A lone histidine sits among glutamates in a helical stretch of the target, a SnoaL-like domain-containing protein from Elstera. All structures and outcomes here were predicted by a model, not measured by experiment.

Target: MTSVPPIDPFQRYLENLTAETVPHLAELVAGDVRFIDPFHDVSGIAATERVFAAIFVSLKNVRFTVIDKAWSGNAWYLRWRFEAERPQGGQILAFDGMSELYFDADNRVRLYRDHWDAATGFYEKLPVLGWVLRLLRRKIASAA

Starting antibody Fv: VH: QVQLVESGPGRVKPSQTLSLTCTVSGDSISSSSSSWNWIRQPAGKELEWIGRIFSSGTTYYNPSLKSRVTISVDRSKNEFSLTLNSVTAADTAVYFCGRFTLTEAFQYWGQGTLVTVSS VL: AIQMTQSPSTLSASVGDRVTITCRASQDIRSNLAWYQQKPGKAPKLLIYDATSLESGVPTRFSGSGSGTEFTLTISSLQPDDFASYYCQQNGRSLTFGRGTKVEIK

The predicted pose of the binder on its target:
């Protein structure tokens, strides 16, 4: 039975994440890390860092808060709240999500999967696209 | 347990290239969750971060030095190196190697080596 | 780059004094700050990481506080071994140090 990989450094990274600290991800993940979320499926540290950096191009006052964490025997699960603000108009973007993290033998994350609802947490808060998504969702729901 | 030791010439002529090596013992550069850094300090003056290399090979450099700096790793020797091109008297300083750990701070430092740029 | 403003530049104190050193960051850095001690001719030594966490082997008279843009290192009762220079450091993309605070015997 292998020991439980330490999770506190990853939690600290998320909760202290700024545009300036994005590169510190390279201390936490394997060189061949695979990162998956609703919009991305990328491999390698450089590609993953670009995904994280992009958050700070589009949004202000970005904050992750870890709400809960659990070790399953195979993976760490971190439940977090994401909060940010759009640069113009001040619209608040907020949603909960979960990181599913698999570690290699050197305690580096090799598979990094983020789970969150892109439609309700992101797309529907956009001015035009949100209106379109709400229409589509009503149409899909009435057909069920 | 982890030790870092700088080595290289103590004197470099202006316009030439400064080359330093940091030898790491007590842990492997390849298997560590760390970045490997160079920091310098002119006599009686402020610490200045030069740049870093992660175990993945990714590098970041101080923007003020980026055009002149290369940091590289020799995994077989468990060493990392600094190359600083086109040096001037302003590059005279004590040069430290440092290990930036999961504490998000420089937990380990070498003793430092003085490099003087003079004719 | 993120600039660190450290004050005071020099501080005269006696053994037993409470010493406070301040760093201000030019932008919000959360808790991404470390404190180091440096004695003449020596490399810096890590005291505090993550703004408030005491490094292993560092005496409990050292403490760090603050977040965001304002940070403080406190030595609760100055000892002879504590006469040194102290530096703060932010750990963003371009790592920067404060200019240092020299703590001298009064």
């Amino acid at each position: 039975m292998t020991s439980v990989p330490p999770i506190d450094p990853f939690q600290r990274y998320l909760e202290n994440l700024t545009a300036e600290t994005v590169p510190h991800l390279a201390e936490l993940v394997a060189g061949d890390v695979r990162f998956i979320d609703p919009f991305h499926d990328v491999s390698g540290i450089a590609a993953t860092e670009r995904v994280f950096a992009a958050i700070f191009v589009s949004l202000k006052n970005v904050r992750f808060t870890v709400i809960d964490k659990a070790w399953s025997g195979n993976a760490w699960y971190l439940r977090w709240r994401f909060e940010a603000e759009r640069p113009q108009g001040g619209q608040i973007l907020a949603f909960d999500g979960m990181s599913e993290l698999y570690f290699d033998a050197d305690n580096r994350v090799r598979l990094y999967r983020d789970h969150w609802d892109a439609a309700t947490g992101f797309y529907e808060k956009l001015p035009v696209l949100g209106w379109v998504l709400r229409l589509l969702r009503r149409k899909i729901a009435s057909a069920a | 347990q982890v030790q870092l030791v700088e080595s290289g010439p103590g004197r470099v002529k202006p316009s030439q290239t400064l080359s330093l090596t940091c030898t790491v013992s007590g842990d492997s550069i390849s298997s560590s969750s760390s970045s490997w850094n160079w920091i310098r300090q002119p006599a009686g003056k402020e610490l200045e971060w030069i740049g870093r290399i992660f175990s993945s090979g990714t590098t970041y450099y101080n923007p003020s030095l980026k055009s002149r700096v290369t940091i590289s790793v020799d995994r077989s020797k468990n060493e990392f190196s600094l190359t600083l091109n086109s040096v001037t008297a302003a590059d005279t300083a004590v040069y430290f190697c440092g290990r930036f750990t999961l504490t998000e701070a420089f937990q380990y430092w070498g003793q430092g080596t003085l490099v003087t740029v003079s004719s | 780059a993120i600039q660190m403003t450290q004050s005071p530049s020099t501080l005269s104190a006696s053994v037993g004094d409470r010493v406070t050193i301040t760093c201000r960051a030019s932008q919000d850095i959360r808790s991404n700050l470390a404190w180091y001690q440096q004695k003449p001719g020596k490399a810096p030594k890590l005291l505090i990481y993550d703004a408030t966490s005491l490094e292993s082997g560092v005496p409990t008279r050292f403490s760090g506080s603050g977040s965001g843009t304002e940070f403080t290192l406190t030595i609760s009762s100055l000892q002879p071994d504590d006469f040194a220079s102290y530096y703060c450091q932010q750990n963003g993309r371009s790592l920067t140090f404060g200019r240092g605070t020299k703590v001298e015997i009064k």

Binder residues carry H: (heavy chain) or L: (light chain) and are numbered sequentially along each chain. Unprefixed residues are the target's.

The start, which served as the working design, had no reliable pose and so no assignable contacts. Step 1 swapped H:Ser32 to Glu, H:Leu102 to Val and L:Ser31 to Thr. Under these swaps, predicted binding was worse. The pose remained uncertain, leaving no structural explanation.

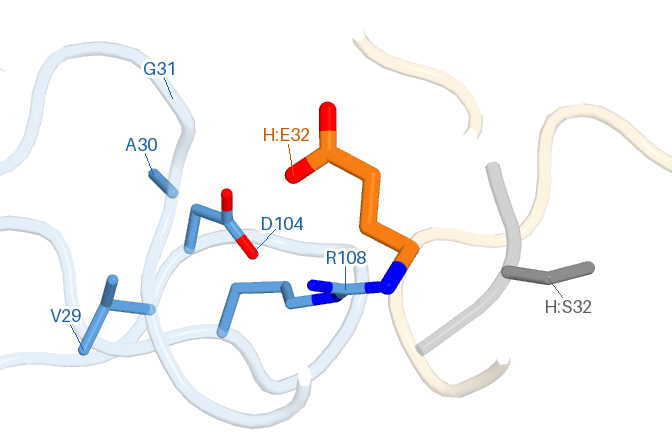
H:Ser32 to Glu near Gly31 and Arg108, with the old side chain gray, the new one orange and target residues blue. In every panel, a dashed line is a polar contact in that particular model; the text counts only contacts that most of the models share.

Step 2 swapped H:Tyr60 to Arg in CDR-H2 and H:Thr103 to Ser in CDR-H3, again without known contacts. Predicted affinity went up, and both were kept. A pose emerged in which H:Arg60 formed a salt bridge with Glu49 and H:Ser103 grazed Arg12. Either swap may have helped it settle.

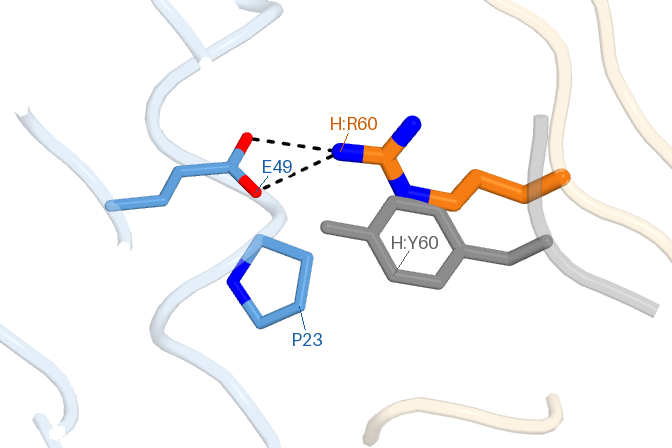
H:Tyr60 to Arg, with Pro23 and Glu49.

Step 3 swapped H:Ser33 to Ala, H:Glu104 to Asp and L:Asn91 to Gln. The serine had brushed Glu27 and Arg108, and the other two had hydrogen-bonded to His24, the asparagine through its backbone. Against the working design, computed affinity was far lower. No dependable pose remained, perhaps because both His24 partners changed length.

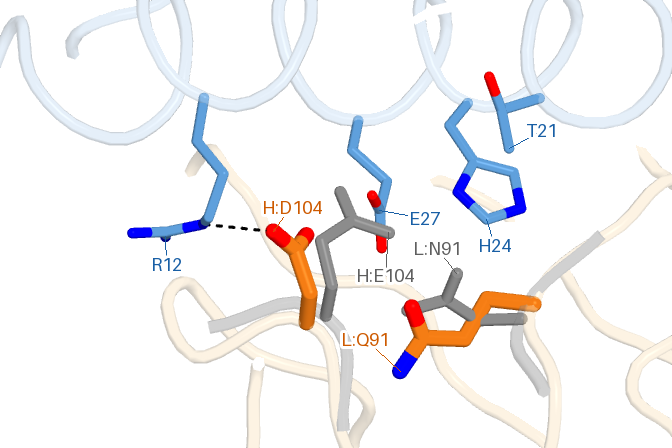
H:Glu104 to Asp and L:Asn91 to Gln, with His24 and Glu27.

Step 4 swapped H:Leu102 to Met, L:Asn32 to Asp and L:Ser94 to Arg. These had respectively packed against Pro9 and Glu27, bonded to the Asn16 backbone and skimmed Glu20. Modelled binding was much worse, and the pose became uncertain. Aspartate lacks asparagine's hydrogen-bond donor, which offered one possible cause.

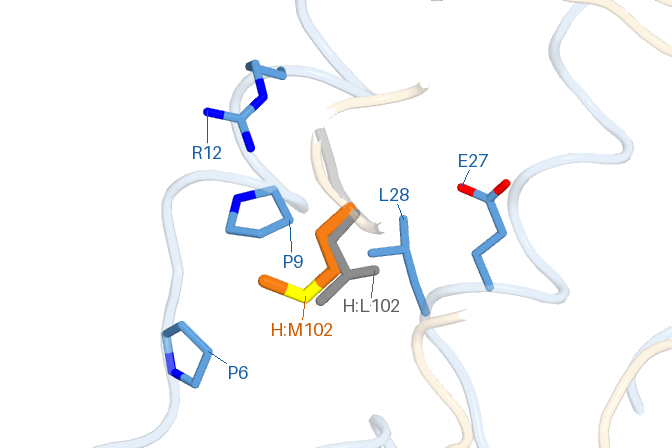
H:Leu102 to Met, overlaid on the earlier pose beside Pro9, Arg12 and Glu27.

Step 5 swapped H:Phe54 to Tyr, H:Leu102 to Tyr and H:Ala105 to Gly. The phenylalanine had rested on Ala26 and Glu27, the leucine on Pro9 and Glu27, and the alanine had no steady partner. Predicted affinity rose sharply, and all three were carried forward. H:Tyr54 kept the same partners, while H:Tyr102 packed against Arg12, Tyr13, Thr21 and His24 and bonded to Glu27 through its backbone. This broader ring contact plausibly outweighed lost interactions, including the salt bridge from H:Arg52 to Glu27, although no swap was tested alone.

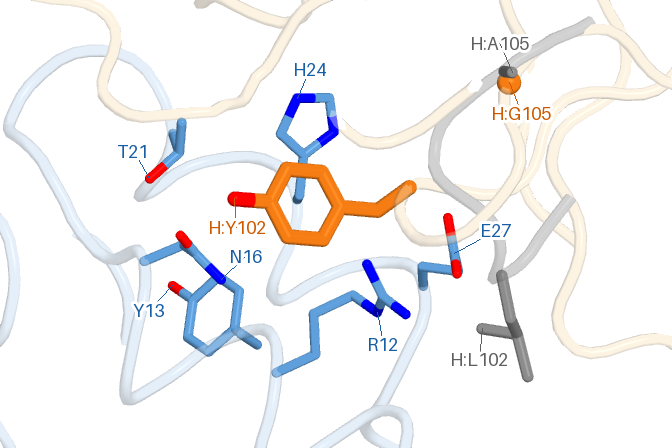
H:Leu102 to Tyr and H:Ala105 to Gly, overlaid in the new pose with Arg12, Tyr13, Thr21 and His24.

Step 6 swapped H:Ser33 to Lys, H:Tyr54 to Leu and L:Asp50 to Glu. The serine had grazed Glu27, the tyrosine had covered Ala26 and Glu27, and the aspartate had brushed Arg12. The variant's computed affinity was lower. H:Lys33 reached Arg108 and L:Glu50 formed a salt bridge with Arg12, but H:Leu54 had no steady contact. Losing the ring may have cost more than the bridge supplied.

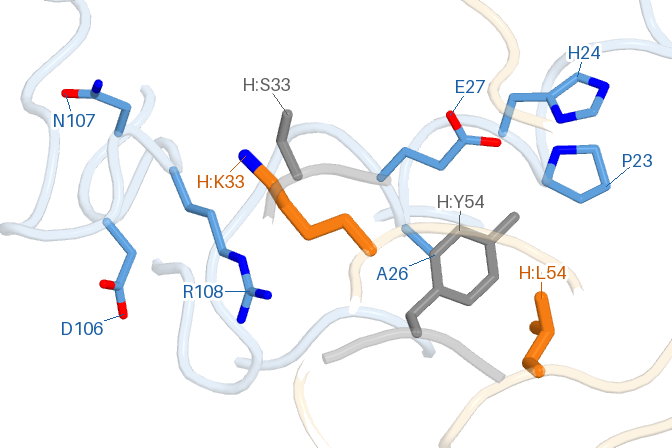
H:Ser33 to Lys and H:Tyr54 to Leu, with Ala26, Glu27 and Arg108.

Step 7 swapped H:Ser34 to Gly, L:Arg30 to Gln and L:Arg93 to Gln. The serine had no steady partner, L:Arg30 had contacted Thr18 and the Val62 backbone, and L:Arg93 had lain against Glu20 and Pro23. Predicted binding was far worse, with no reliable pose. Removing two positive charges near an acidic surface may have contributed.

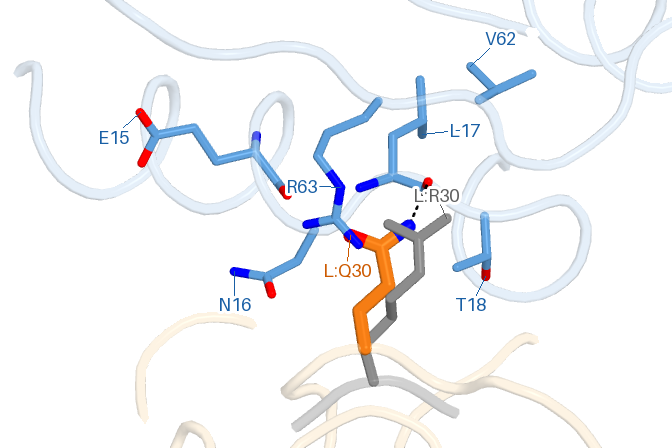
L:Arg30 to Gln, with Thr18, Val62 and Arg63.

Step 8 swapped H:Tyr102 to Phe, H:Glu104 to Arg and L:Glu55 to Gln. Only the tyrosine had steady contacts, around Tyr13 and His24. Predicted affinity stayed about the same, and the working design was retained. H:Phe102 packed similarly, trading Arg12 for Asn16, while the other two stayed clear of the target. The ring therefore seemed more important than its hydroxyl.

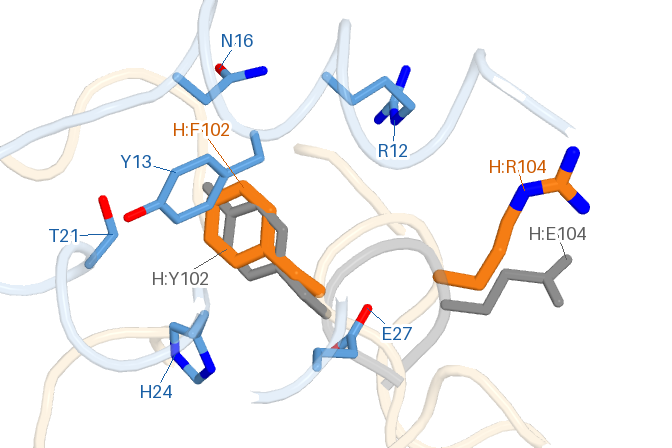
H:Tyr102 to Phe and H:Glu104 to Arg, with Tyr13, Asn16, Thr21 and His24.

Step 9 swapped H:Ser34 to Ala, H:Thr58 to Ser and H:Arg60 to Tyr. The serine had no steady contact, the threonine had grazed Ile45, and the arginine had paired with Glu49. Computed affinity was higher, and this became the working design. The restored H:Tyr60 hydrogen-bonded to Glu49 and also packed on Pro23 and Ala26, while H:Ser33 settled against Glu27. In this pose, a ring offering both packing and a polar tip may have suited the site better than a charge.

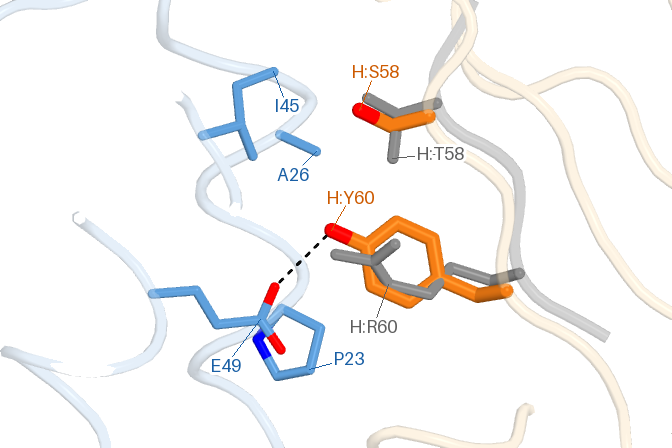
H:Arg60 to Tyr and H:Thr58 to Ser, with Pro23, Ala26, Ile45 and Glu49.

Step 10 swapped H:Ser55 to Tyr and H:Tyr60 to Arg. The serine had bonded to Arg108, and the tyrosine had spanned Pro23, Ala26 and Glu49. Modelled binding was worse. H:Tyr55 reached the Val29 and Gly31 backbone but no longer bonded to Arg108, and H:Arg60 regained its salt bridge but left Ala26. Either loss could have been responsible.

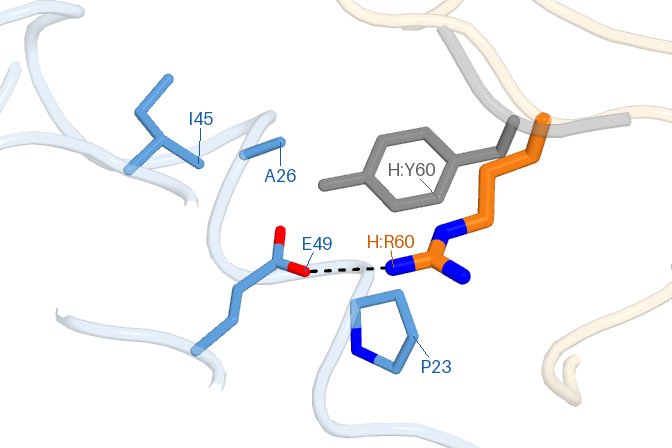
H:Tyr60 to Arg, with Pro23, Ala26 and Glu49.

Step 11 swapped H:Arg52 to Tyr, H:Tyr60 to Gln and L:Arg30 to Phe. H:Arg52 had brushed Pro23 and His24, H:Tyr60 had bonded to Glu49, and L:Arg30 had packed on Asn16 and Thr18. Predicted affinity dropped steeply. The antibody adopted a different pose, with H:Gln60 at Arg63 and L:Phe30 against Gln91 and Lys125. Altering contacts on both chains probably undermined the earlier arrangement.

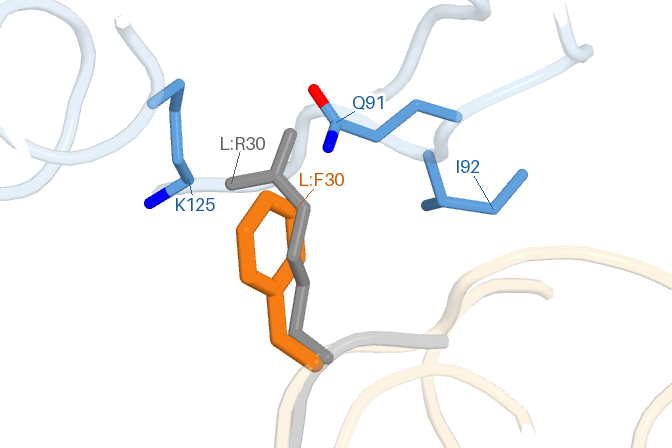
L:Arg30 to Phe, overlaid in the new pose with Gln91 and Lys125.

Step 12 swapped H:Tyr54 to Ile, H:Thr101 to Arg and L:Gly92 to Gln. The tyrosine had covered Ala26 and Glu27, the threonine had skimmed Glu27, and the glycine backbone had bonded to His24. Computed affinity fell far below the working design's. L:Gln92 added contacts with Thr18 and Glu20, but H:Ile54 and H:Arg101 made only glancing contact. H:Ser30 and H:Ser32 lost their backbone bonds to Arg108, suggesting that the heavy chain had loosened there.

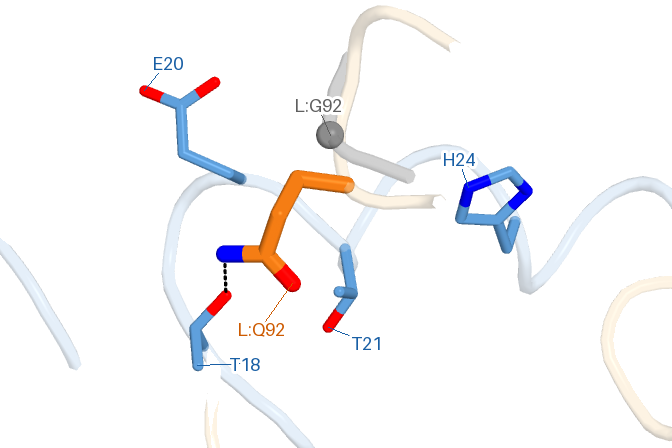
L:Gly92 to Gln, with Thr18, Glu20 and His24.

Step 13 swapped H:Ser32 to Gly, H:Tyr102 to Trp and L:Gly92 to Ser. The serine and glycine backbones had bonded to Arg108 and His24 respectively, and the tyrosine had packed around Tyr13. Predicted binding was much worse. H:Gly32 lost its bond, H:Trp102 missed Thr21, and although L:Ser92 still held His24, neighbouring L:Asn91 did not. Extra bulk near the histidine may have disturbed the fit.

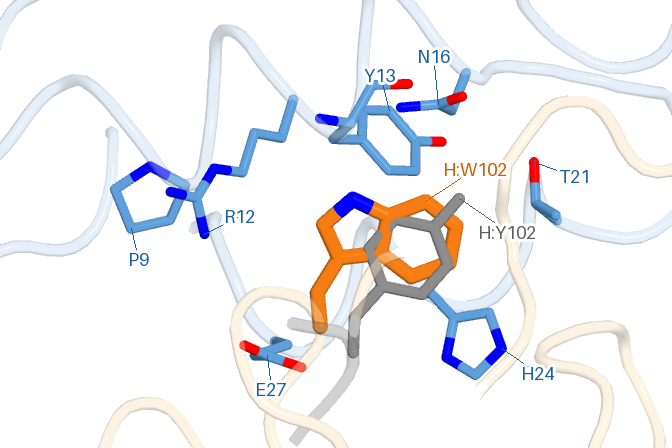
H:Tyr102 to Trp, with Arg12, Tyr13, Thr21 and His24.

Step 14 swapped H:Tyr54 to Val, H:Tyr102 to Thr and L:Arg30 to Tyr. The tyrosines had flanked Glu27, and the arginine had contacted Asn16, Thr18 and Val62. Predicted affinity went down sharply. H:Val54 retained only Ala26 and H:Thr102 only His24, while L:Tyr30 still reached Thr18 and Val62. The two small side chains probably could not cover the surface the rings had.

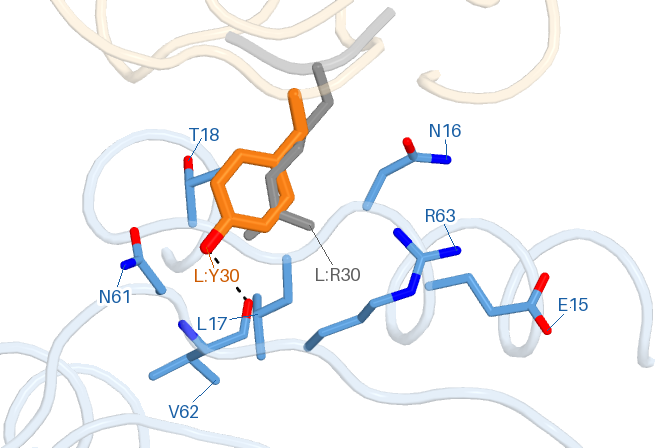
L:Arg30 to Tyr, with Asn16, Thr18 and Val62.

Step 15 swapped H:Ser32 to Asp, H:Ser58 to Arg and L:Arg30 to Ile. The serines had respectively bonded to Arg108 and grazed Ile45, and the arginine had bonded to the Leu17 and Val62 backbone, close to like-charged Arg63. Computed affinity was similar, so the swaps were not kept. H:Asp32 preserved the backbone bond, and H:Arg58 formed a salt bridge with Glu49. L:Ile30 packed on Asn16 and Thr18 without the hydrogen bonds or the repulsion, so gains and losses may have cancelled.

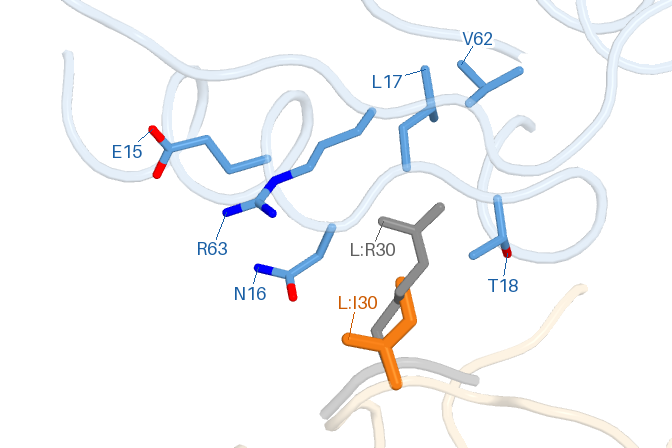
L:Arg30 to Ile, with Asn16, Thr18, Val62 and Arg63.

The best design came from step 9 and was predicted to bind far better than the start, with a confidently modelled interface. It carried H:Ala34, H:Tyr54, H:Ser58, H:Tyr102, H:Ser103 and H:Gly105.

Final design: VH: QVQLVESGPGRVKPSQTLSLTCTVSGDSISSSSASWNWIRQPAGKELEWIGRIYSSGSTYYNPSLKSRVTISVDRSKNEFSLTLNSVTAADTAVYFCGRFTYSEGFQYWGQGTLVTVSS VL: AIQMTQSPSTLSASVGDRVTITCRASQDIRSNLAWYQQKPGKAPKLLIYDATSLESGVPTRFSGSGSGTEFTLTISSLQPDDFASYYCQQNGRSLTFGRGTKVEIK

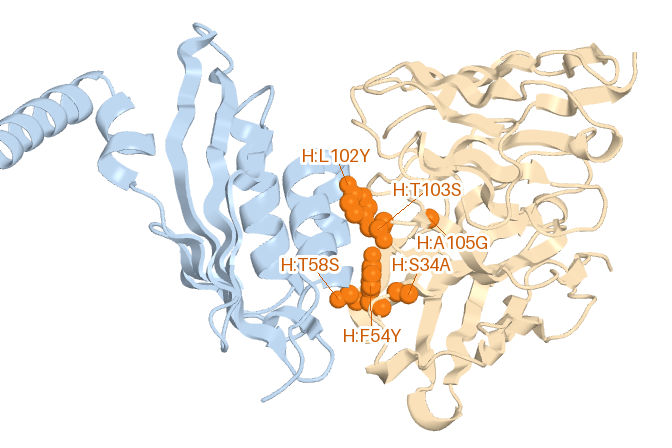
The final complex, with the target pale blue, the binder pale orange and side chains that differ from the start as orange spheres.

Because swaps always came in groups, single-position preferences remained inferences. The predictions favored three aromatic contacts: Tyr or Phe at H:102 against Tyr13, Thr21 and His24, a ring at H:54 over Ala26 and Glu27, and Tyr at H:60 joining Pro23 and Ala26 to Glu49. Around these, they favored L:Asn91 and L:Gly92 offering backbone bonds to His24, H:Ser30, H:Ser32 and H:Ser55 bonding to Arg108, and L:Arg93 engaging Glu20 and Glu49. L:30 appeared to need packing against Asn16 and Thr18, which Arg or Ile supplied. The predictions disfavored variants with aliphatic residues at H:54, Trp or small residues at H:102, rings at L:30, or any side chain at L:92, and a new salt bridge was no guarantee of better modelled binding.